# Fitting a nanobody to a dehydrogenase-like protein

The target is a 3-hydroxyisobutyrate dehydrogenase-like NAD-binding domain-containing protein from leotiomyceta, possibly just one domain of it: MGRKILRVGPEPYQVLLLKTTSNFLMAGLMELVAEAHVLAEKTGLGSAPLEELLKENFGPVIYTDSIRMTTGVYAPPIGEKPWSEVGLAIKDVGHDVEMAEQCGCSLPAGELALRHLKQAKLWGDKEGRSLDSTSVYGIVREEAGLDFETDLVKEKCRSRKD

The starting binder is a 123-residue nanobody, numbered sequentially rather than by an antibody scheme: QVQLVESGGGLAKPGGSLRLSCVATGTINLIIIMGWYRQAPGKDRELVAEILHNGSTNYADSVKGRFTISRDDAKNAVYLQMSDLKSEDTAVYYCNIRQLTPGGAFGGADDYWGQGTRVTVSS

The two are predicted to dock like this:
Amino acid sequence: MGRKILRVGPEPYQVLLLKTTSNFLMAGLMELVAEAHVLAEKTGLGSAPLEELLKENFGPVIYTDSIRMTTGVYAPPIGEKPWSEVGLAIKDVGHDVEMAEQCGCSLPAGELALRHLKQAKLWGDKEGRSLDSTSVYGIVREEAGLDFETDLVKEKCRSRKD
Amino acid sequence: QVQLVESGGGLAKPGGSLRLSCVATGTINLIIIMGWYRQAPGKDRELVAEILHNGSTNYADSVKGRFTISRDDAKNAVYLQMSDLKSEDTAVYYCNIRQLTPGGAFGGADDYWGQGTRVTVSS
């Protein structure tokens, strides 16, 4: 009489690896959405038509990232907490990059996103603000010669001070 | 942690009107989509109408020109004005919202569903 096998899912170490591997993917998706919005602004298309396309064709993760950028969630005013603090993303994506180095592979997309996350953290620290992980959008804007803050974010910050 | 309360369903005659209401209570964050779905017996749930955070609307082809969706962000409410009702509009109507969820390194969004309200269109 044989022993019953009760395993119905991945091994515990495989679950941890899967979660860790997905972190840089999430950051890379935020980077791509940020770049798409900057391109839409620079070409004159605008963020609204792009965001509608993202909703229709790219699924809920990408649409949610887009919303966090276009509504100003990426850069809360002084005294407001972010939905997902950027330092947590730096830590998680940093682990992916370290794991890749130890395994002898590279994550160029993840490394780009990590660099922008770190730059966003520095920008927030200088301003005394806690930024969201989608704040890579502000860095991508600056690299394209736009202000870190959209007009909507600037308006939110003025309204709070008034 | 979010509760959706629907109202306004009931019996109507062909050509009649009904107004569905849905109010979200509990821990409300940024609601990015509000919508109405319906499910007739033996059929899959289908989107009827949705309204996005920016006010843009989408309608099923079968209800265009007859139904109007609107939202009131101050009340966390979504409404469906149904006009020129037809027998094929008979279904259970479900309110749905999607809102941002805080926490973690990357955040996310969650969907919430109401219990449904029945609309019956018959002579």
């Amino acid at each position: 009489m044989g022993r019953k096998i009760l395993r119905v899912g991945p091994e515990p170490y495989q679950v941890l690896l899967l979660k860790t591997t997905s972190n840089f993917l999430m950051a890379g998706l935020m980077e791509l959405v940020a770049e798409a919005h900057v391109l839409a602004e620079k070409t004159g298309l605008g963020s609204a038509p792009l965001e509608e396309l993202l909703k229709e064709n790219f699924g809920p993760v990408i649409y949610t990232d887009s919303i966090r950028m276009t509504t100003g969630v990426y850069a809360p005013p002084i005294g407001e907490k972010p939905w997902s603090e950027v330092g947590l993303a730096i830590k998680d994506v940093g682990h992916d990059v370290e794991m890749a180095e130890q395994c002898g592979c590279s994550l160029p997309a993840g490394e780009l996103a990590l660099r922008h996350l770190k730059q966003a953290k520095l920008w927030g620290d200088k301003e005394g603000r806690s930024l969201d992980s989608t704040s890579v959008y502000g860095i991508v804007r600056e690299e394209a010669g736009l202000d870190f803050e959209t007009d909507l974010v600037k308006e939110k910050c003025r309204s709070r001070k008034d | 942690q979010v509760q959706l309360v629907e109202s306004g369903g009931g019996l109507a005659k062909p050509g009649g009107s009904l107004r569905l209401s849905c109010v979200a209570t509990g821990t409300i964050n940024l609601i990015i989509i509000m919508g109405w779905y319906r499910q007739a017996p033996g059929k899959d749930r289908e989107l009827v109408a949705e309204i996005l955070h920016n006010g843009s609307t989408n309608y099923a082809d079968s209800v265009k020109g007859r139904f109007t969706i609107s939202r009131d962000d101050a009340k966390n409410a979504v409404y469906l004005q149904m006009s020129d009702l037809k027998s094929e509009d008979t279904a259970v109507y479900y309110c749905n919202i999607r809102q941002l969820t805080p926490g973690g390194a990357f955040g996310g969004a969650d969907d919430y569903w109401g219990q449904g309200t029945r609309v019956t269109v018959s002579s």

The site is mostly helical, with a loop that carries the target's W83 and S84. The nanobody's CDR3 sets F106 among target residues N23, M26, A27, M30 and A89 and runs alongside that loop. CDR1 lies against the target's Y63, I67, T71 and W83, while CDR2 reaches its E51, K55 and I67.

Every structure and binding effect here is predicted by computer, and none is measured. Each variant adds one mutation to the best design so far, the incumbent, and is compared with it.

## Along CDR3

When G103Y is modeled, the complex is destabilized. The binder's G103 makes backbone hydrogen bonds to the target's W83 and S84, whereas the tyrosine variant has no reliable placement on the target. Glycine allows close approaches and unusual backbone angles, and this part of CDR3 probably needs one or both.

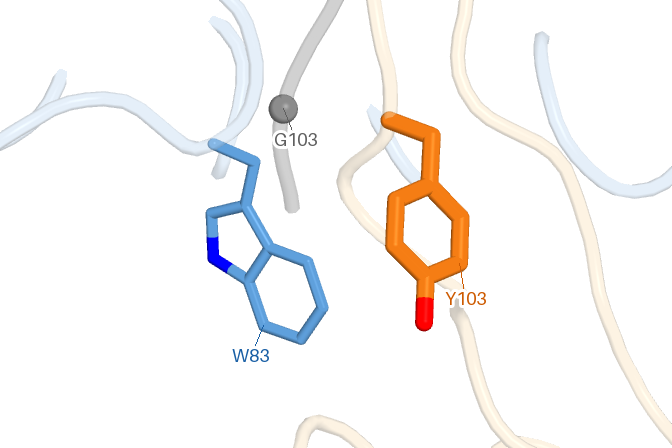
G103Y beside the target's W83, with the old side chain in gray, the new one in orange and target residues in blue. Here and below, any dashes link polar atoms that lie close in one sampled model; the text goes by what most predictions agree on, which may be fewer bonds.

The F106L variant is predicted to perform worse than the incumbent. F106 nestles in the pocket formed by the target's N23, M26, A27, M30 and A89, and its backbone hydrogen-bonds to target R68. With leucine, the binding pose becomes uncertain. Leucine is hydrophobic too, but it is smaller and not flat, so it may fill the pocket poorly.

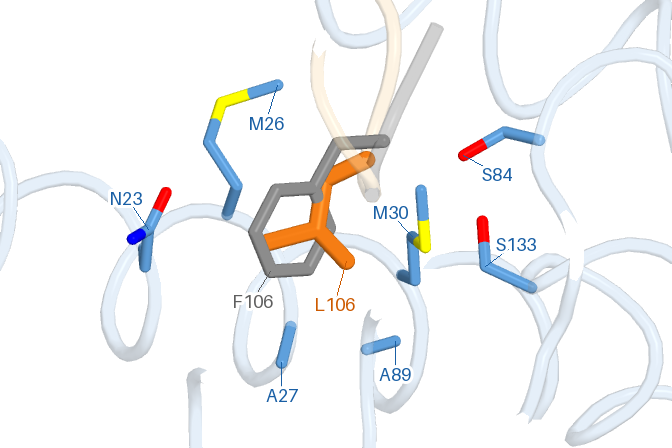
F106L among the target's N23, M26, A27, M30 and A89.

For R98F, predicted affinity goes up. The binder's arginine only grazes the target's P60, while phenylalanine rests against target T64, and the binder's I32 gains a contact with target Y63. A long, charged side chain with no evident partner gives way to a ring that can cover the helix surface, which plausibly explains the gain. R98F becomes the incumbent.

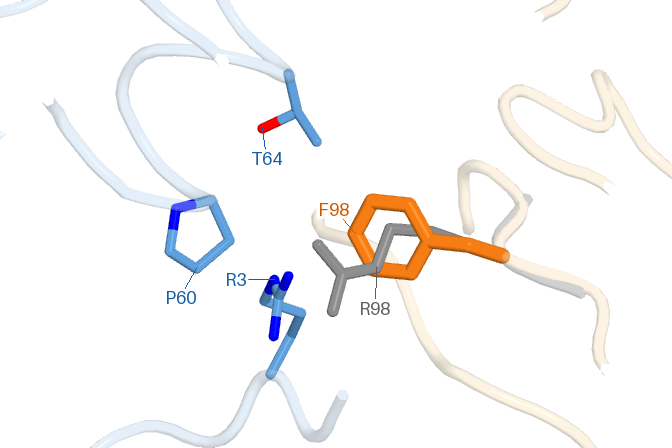
R98F near the target's R3, P60 and T64.

P102F likely makes a poorer binder than the incumbent. Proline and phenylalanine both lie against the target's W83, so the larger ring finds no new partner. Meanwhile, the binder's F98 trades target T64 for P60. Two aromatics side by side look attractive, but a rigid ring may be awkward to accommodate at this point in the loop.

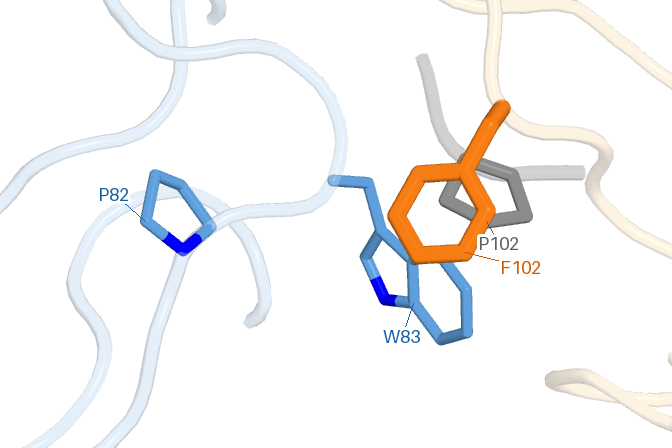
P102F next to the target's P82 and W83.

Modeling F106L again, now with F98 in place, strongly destabilizes the complex. Phenylalanine occupies the same target pocket around M26 and M30, and the leucine version again finds no convincing pose. The gain at position 98 apparently cannot make up for a smaller side chain at 106.

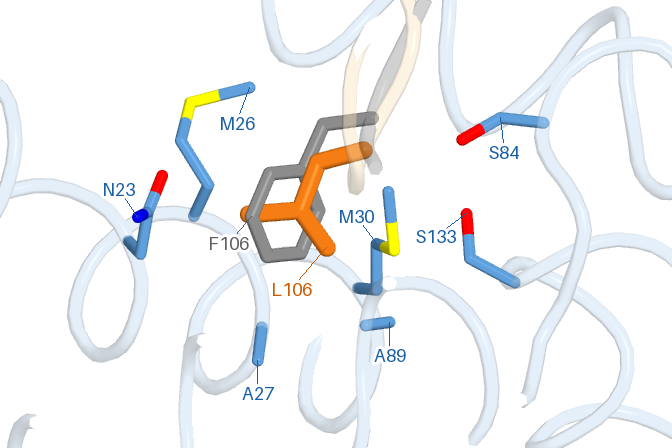
F106L in the R98F background, with the target's N23, M26, A27, M30 and A89.

Against the target, G107A is expected to fall short of the incumbent. Alanine keeps the backbone hydrogen bond that glycine makes to the target's S84, but the binder's F98 loses its contact with target T64. Even one methyl group restricts a backbone, so the cost may lie in the shape of CDR3.

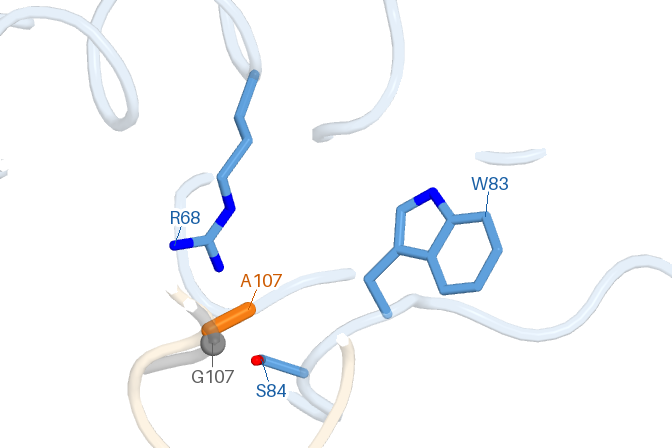
G107A with the target's R68, W83 and S84.

Next door, G108Q sends predicted affinity down. Neither glycine nor glutamine holds a lasting contact with the target, yet the binder's L100 comes away from target T64. This suggests that a residue can matter without touching the target, perhaps by letting the loop turn where it needs to.

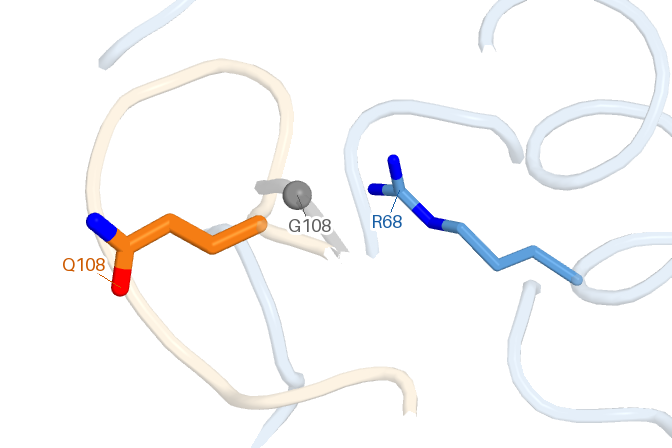
G108Q near the target's R68.

## CDR2 at the helix surface

H53Q is likely a far poorer binder than the incumbent. In CDR2, H53 hydrogen-bonds to the target's E51 and leans on its I67. The glutamine variant cannot be placed with confidence. Glutamine can also form hydrogen bonds, so what is missing may be histidine's compact, flat ring.

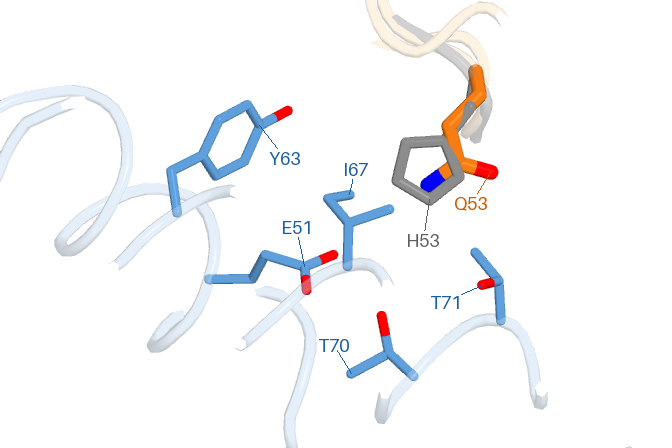
H53Q among the target's E51, Y63, I67, T70 and T71.

## The CDR3 tip and its flanks

With A109E, the modeled complex loses stability. The binder's alanine just brushes the target's T64, and glutamate makes only glancing contact with target P60, V61 and T64. Binder F98 picks up P60, but binder L30 loses target T71 and H53 loses its hydrogen bond to target E51. A carboxylate is probably a poor match for this uncharged patch, where it would give up water without gaining a salt bridge.

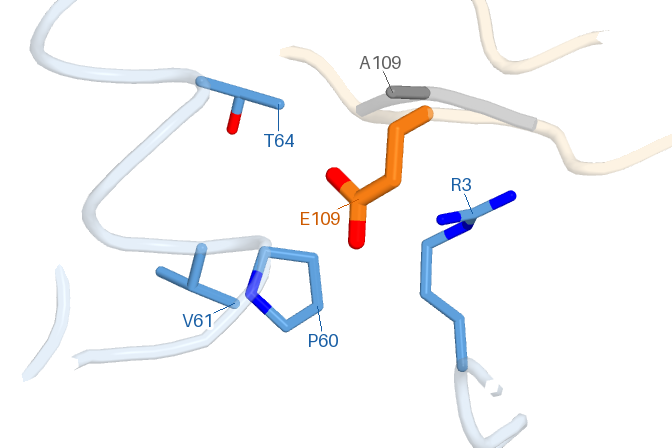
A109E near the target's P60, V61 and T64.

The P102M variant is predicted to perform on par with the incumbent, which stays. Methionine takes over proline's contact with the target's W83. Binder F98 moves from target T64 to Y63, and the backbone of binder G108 gains a hydrogen bond to target R68. Proline thus seems dispensable, and a flexible chain may fit where phenylalanine's ring does not. Both replacements cost F98 its T64 contact, so that loss alone cannot explain their different outcomes.

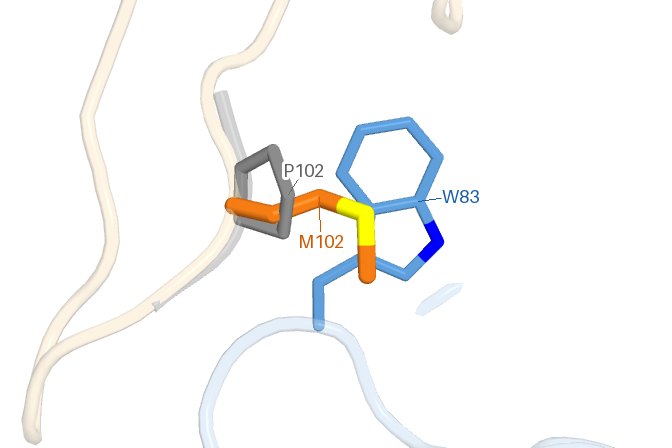
P102M against the target's W83.

A105S leaves predicted affinity flat and is not carried forward. The binder's alanine sits against the target's L88 and A89, with a backbone hydrogen bond to S133. Serine keeps all of this, touches target D92, and hydrogen-bonds to both D92 and the backbone of L88. New hydrogen bonds replace those the same groups could make with water, which may be why they bring no net gain.

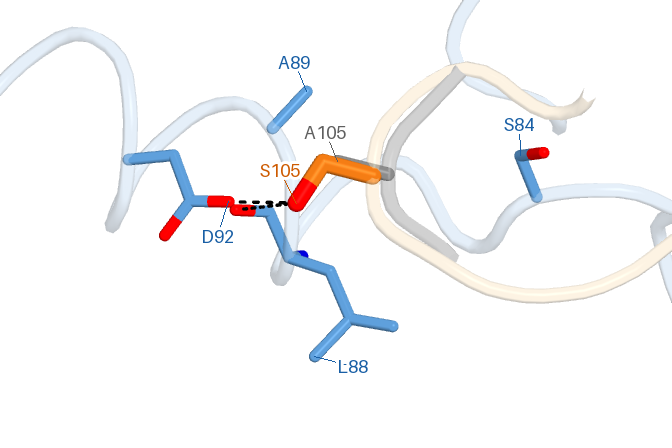
A105S with the target's S84, L88, A89 and D92.

F106R likely binds far more weakly than the incumbent. Phenylalanine's snug contacts with the target's N23, M26, A27, M30 and A89 give way to an unsettled pose. Arginine has ample length, but would bring a charge into a largely nonpolar pocket. Taken with leucine, it suggests that both shape and hydrophobicity count here.

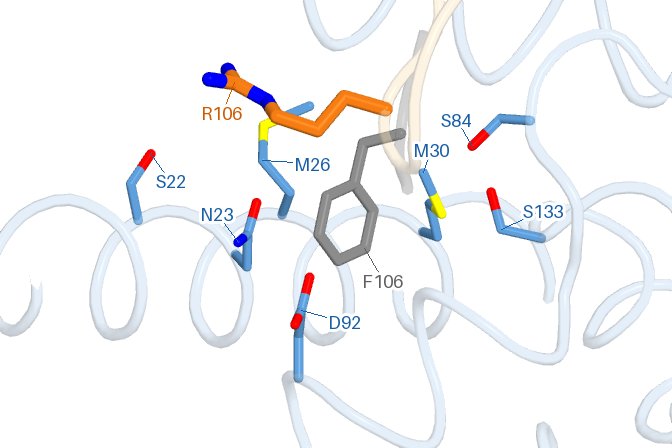
F106R among the target's N23, M26, M30, D92 and S133.

When D111Y is modeled, the stability of the complex is essentially unaffected. Neither the binder's aspartate nor the tyrosine stays in touch with the target. An aromatic ring presumably needs a surface within reach to be useful, and the incumbent keeps D111.

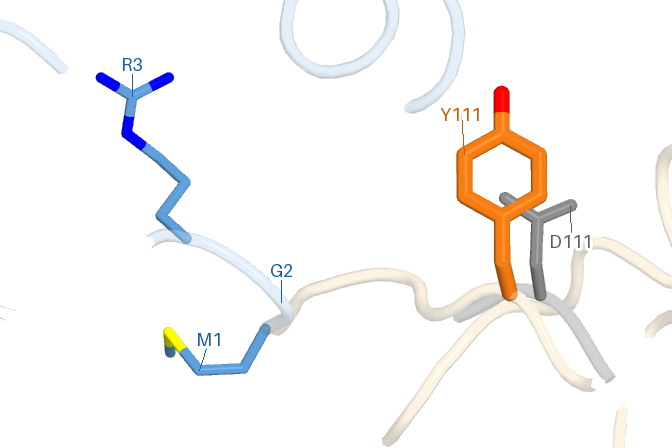
D111Y near the target's M1, G2 and R3.

The A109Y variant is expected to outperform the incumbent. Where alanine skims the target's T64, tyrosine lies across its P60, V61 and T64, and binder F98 gains contacts with target P60 and Y63. Binder H53 loses its hydrogen bond to target E51, just as it does with A109E, so that bond appears expendable. The likely difference is that a ring can cover this patch while a carboxylate cannot. The incumbent is now R98F/A109Y.

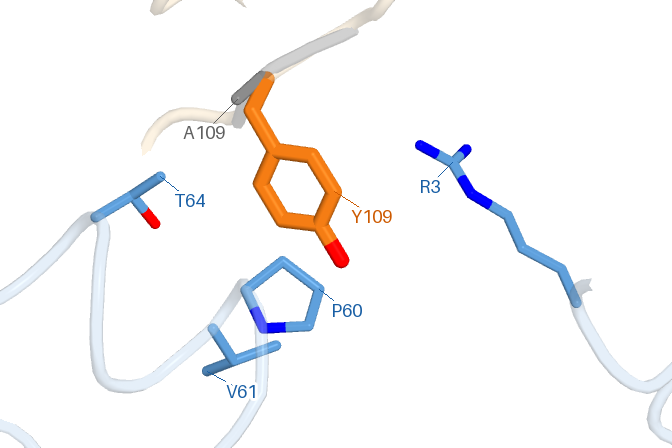
A109Y with the target's P60, V61 and T64.

## Across CDR1 and CDR2

E50Y lowers predicted affinity. The binder's E50 forms a salt bridge with the target's K55, though it also sits near the like charge of target E56. Tyrosine removes that repulsion, hydrogen-bonds to K55 and rests against it. Even so, the charge pair seems to be worth more than what replaces it.

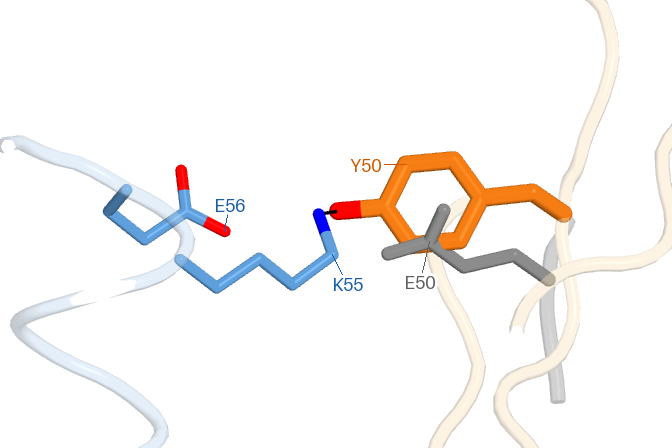
E50Y beside the target's K55 and E56.

L30R in CDR1 likely makes a far better binder than the incumbent. Leucine, by now against the target's W83, gives way to an arginine that touches the same residue, and the pose shifts. Binder I32 exchanges target Y63 for T64 and W83, binder I33 takes up Y63, and binder N29 leaves W83. The binder's E50 also moves clear of target E56.

Arginine's flat, positive end can interact favorably with a tryptophan ring, and that may help here. With so much rearranging at once, however, the gain cannot be pinned on one contact. L30R joins R98F and A109Y in the incumbent.

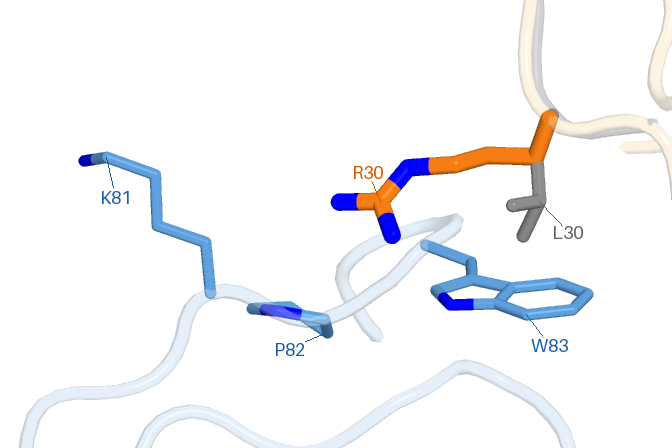
L30R by the target's K81, P82 and W83, with the old binder laid onto the new pose.

Modeled with L52G, the complex is greatly destabilized. In the shifted pose, the binder's L52 presses on the target's I67, and glycine has no steady contact at all. Binder I32 and I33 also lose I67, and the salt bridge from binder E50 to target K55 disappears. The leucine appears to support a hydrophobic cluster that holds CDR1 and CDR2 against the helix.

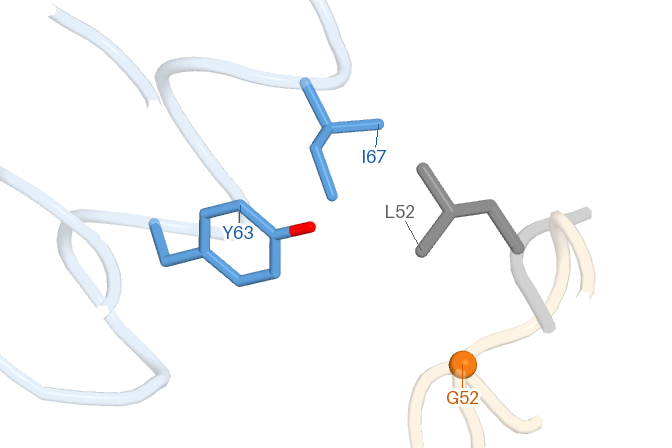
L52G near the target's Y63 and I67.

Against the target, H53R is predicted to do much worse than the incumbent. The binder's H53 now hydrogen-bonds to the target's T71 and touches its W83, while the arginine variant yields no trustworthy pose. As with glutamine, a flexible polar chain seems unable to stand in for the compact ring. Proximity to W83 is evidently not enough to make arginine a good choice.

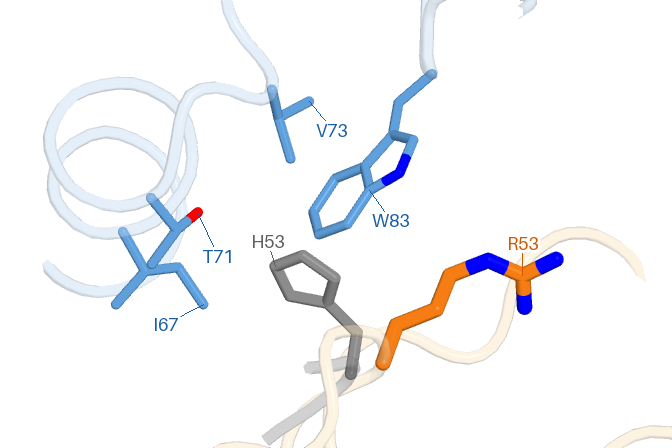
H53R among the target's I67, T71, V73 and W83.

## What this target wants

The best design overall is L30R/R98F/A109Y, predicted to bind far better than the starting nanobody through a confidently modeled interface: QVQLVESGGGLAKPGGSLRLSCVATGTINRIIIMGWYRQAPGKDRELVAEILHNGSTNYADSVKGRFTISRDDAKNAVYLQMSDLKSEDTAVYYCNIFQLTPGGAFGGYDDYWGQGTRVTVSS

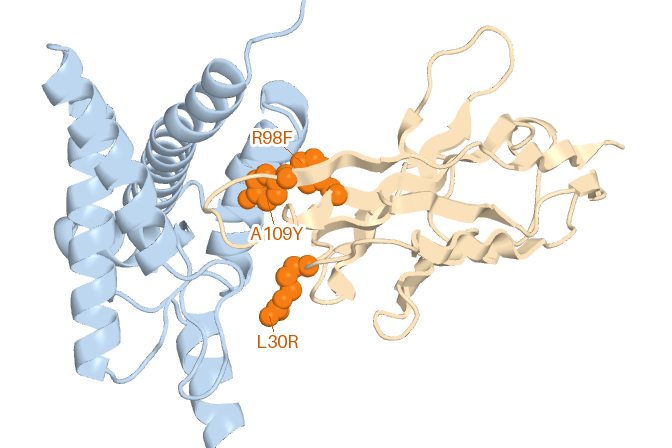
The whole final complex, with the target in pale blue, the binder in pale orange and the side chains that differ from the start as orange spheres.

The predictions favor an aromatic anchor at binder position 106. In the final model, F106 is enclosed by the target's N23, M26, A27, M30, L88, A89, D92, V93 and S133, and its backbone hydrogen-bonds to D92. Neither leucine nor arginine substitutes for it.

They also favor rings at binder positions 98 and 109, over the helix bearing the target's V61 and T64. F98 covers those residues and P60. Y109 ends up against the target's M26, V61, T64 and R68, with hydrogen bonds to D65 and R68. Glutamate at 109 is best avoided.

Around the target's W83, the preferred arrangement has arginine at binder position 30, joined by I32, H53 and L100. The target's I67 calls for hydrophobic partners, supplied by the binder's I32, I33 and L52. Histidine is favored at 53 over glutamine or arginine, and glutamate at 50 keeps the salt bridge to target K55 while hydrogen-bonding to target Y63.

Finally, the predictions favor leaving the binder's glycines at 103, 107 and 108 alone and keeping phenylalanine out of 102. Methionine at 102, serine at 105 and tyrosine at 111 are tolerated, but offer no expected gain.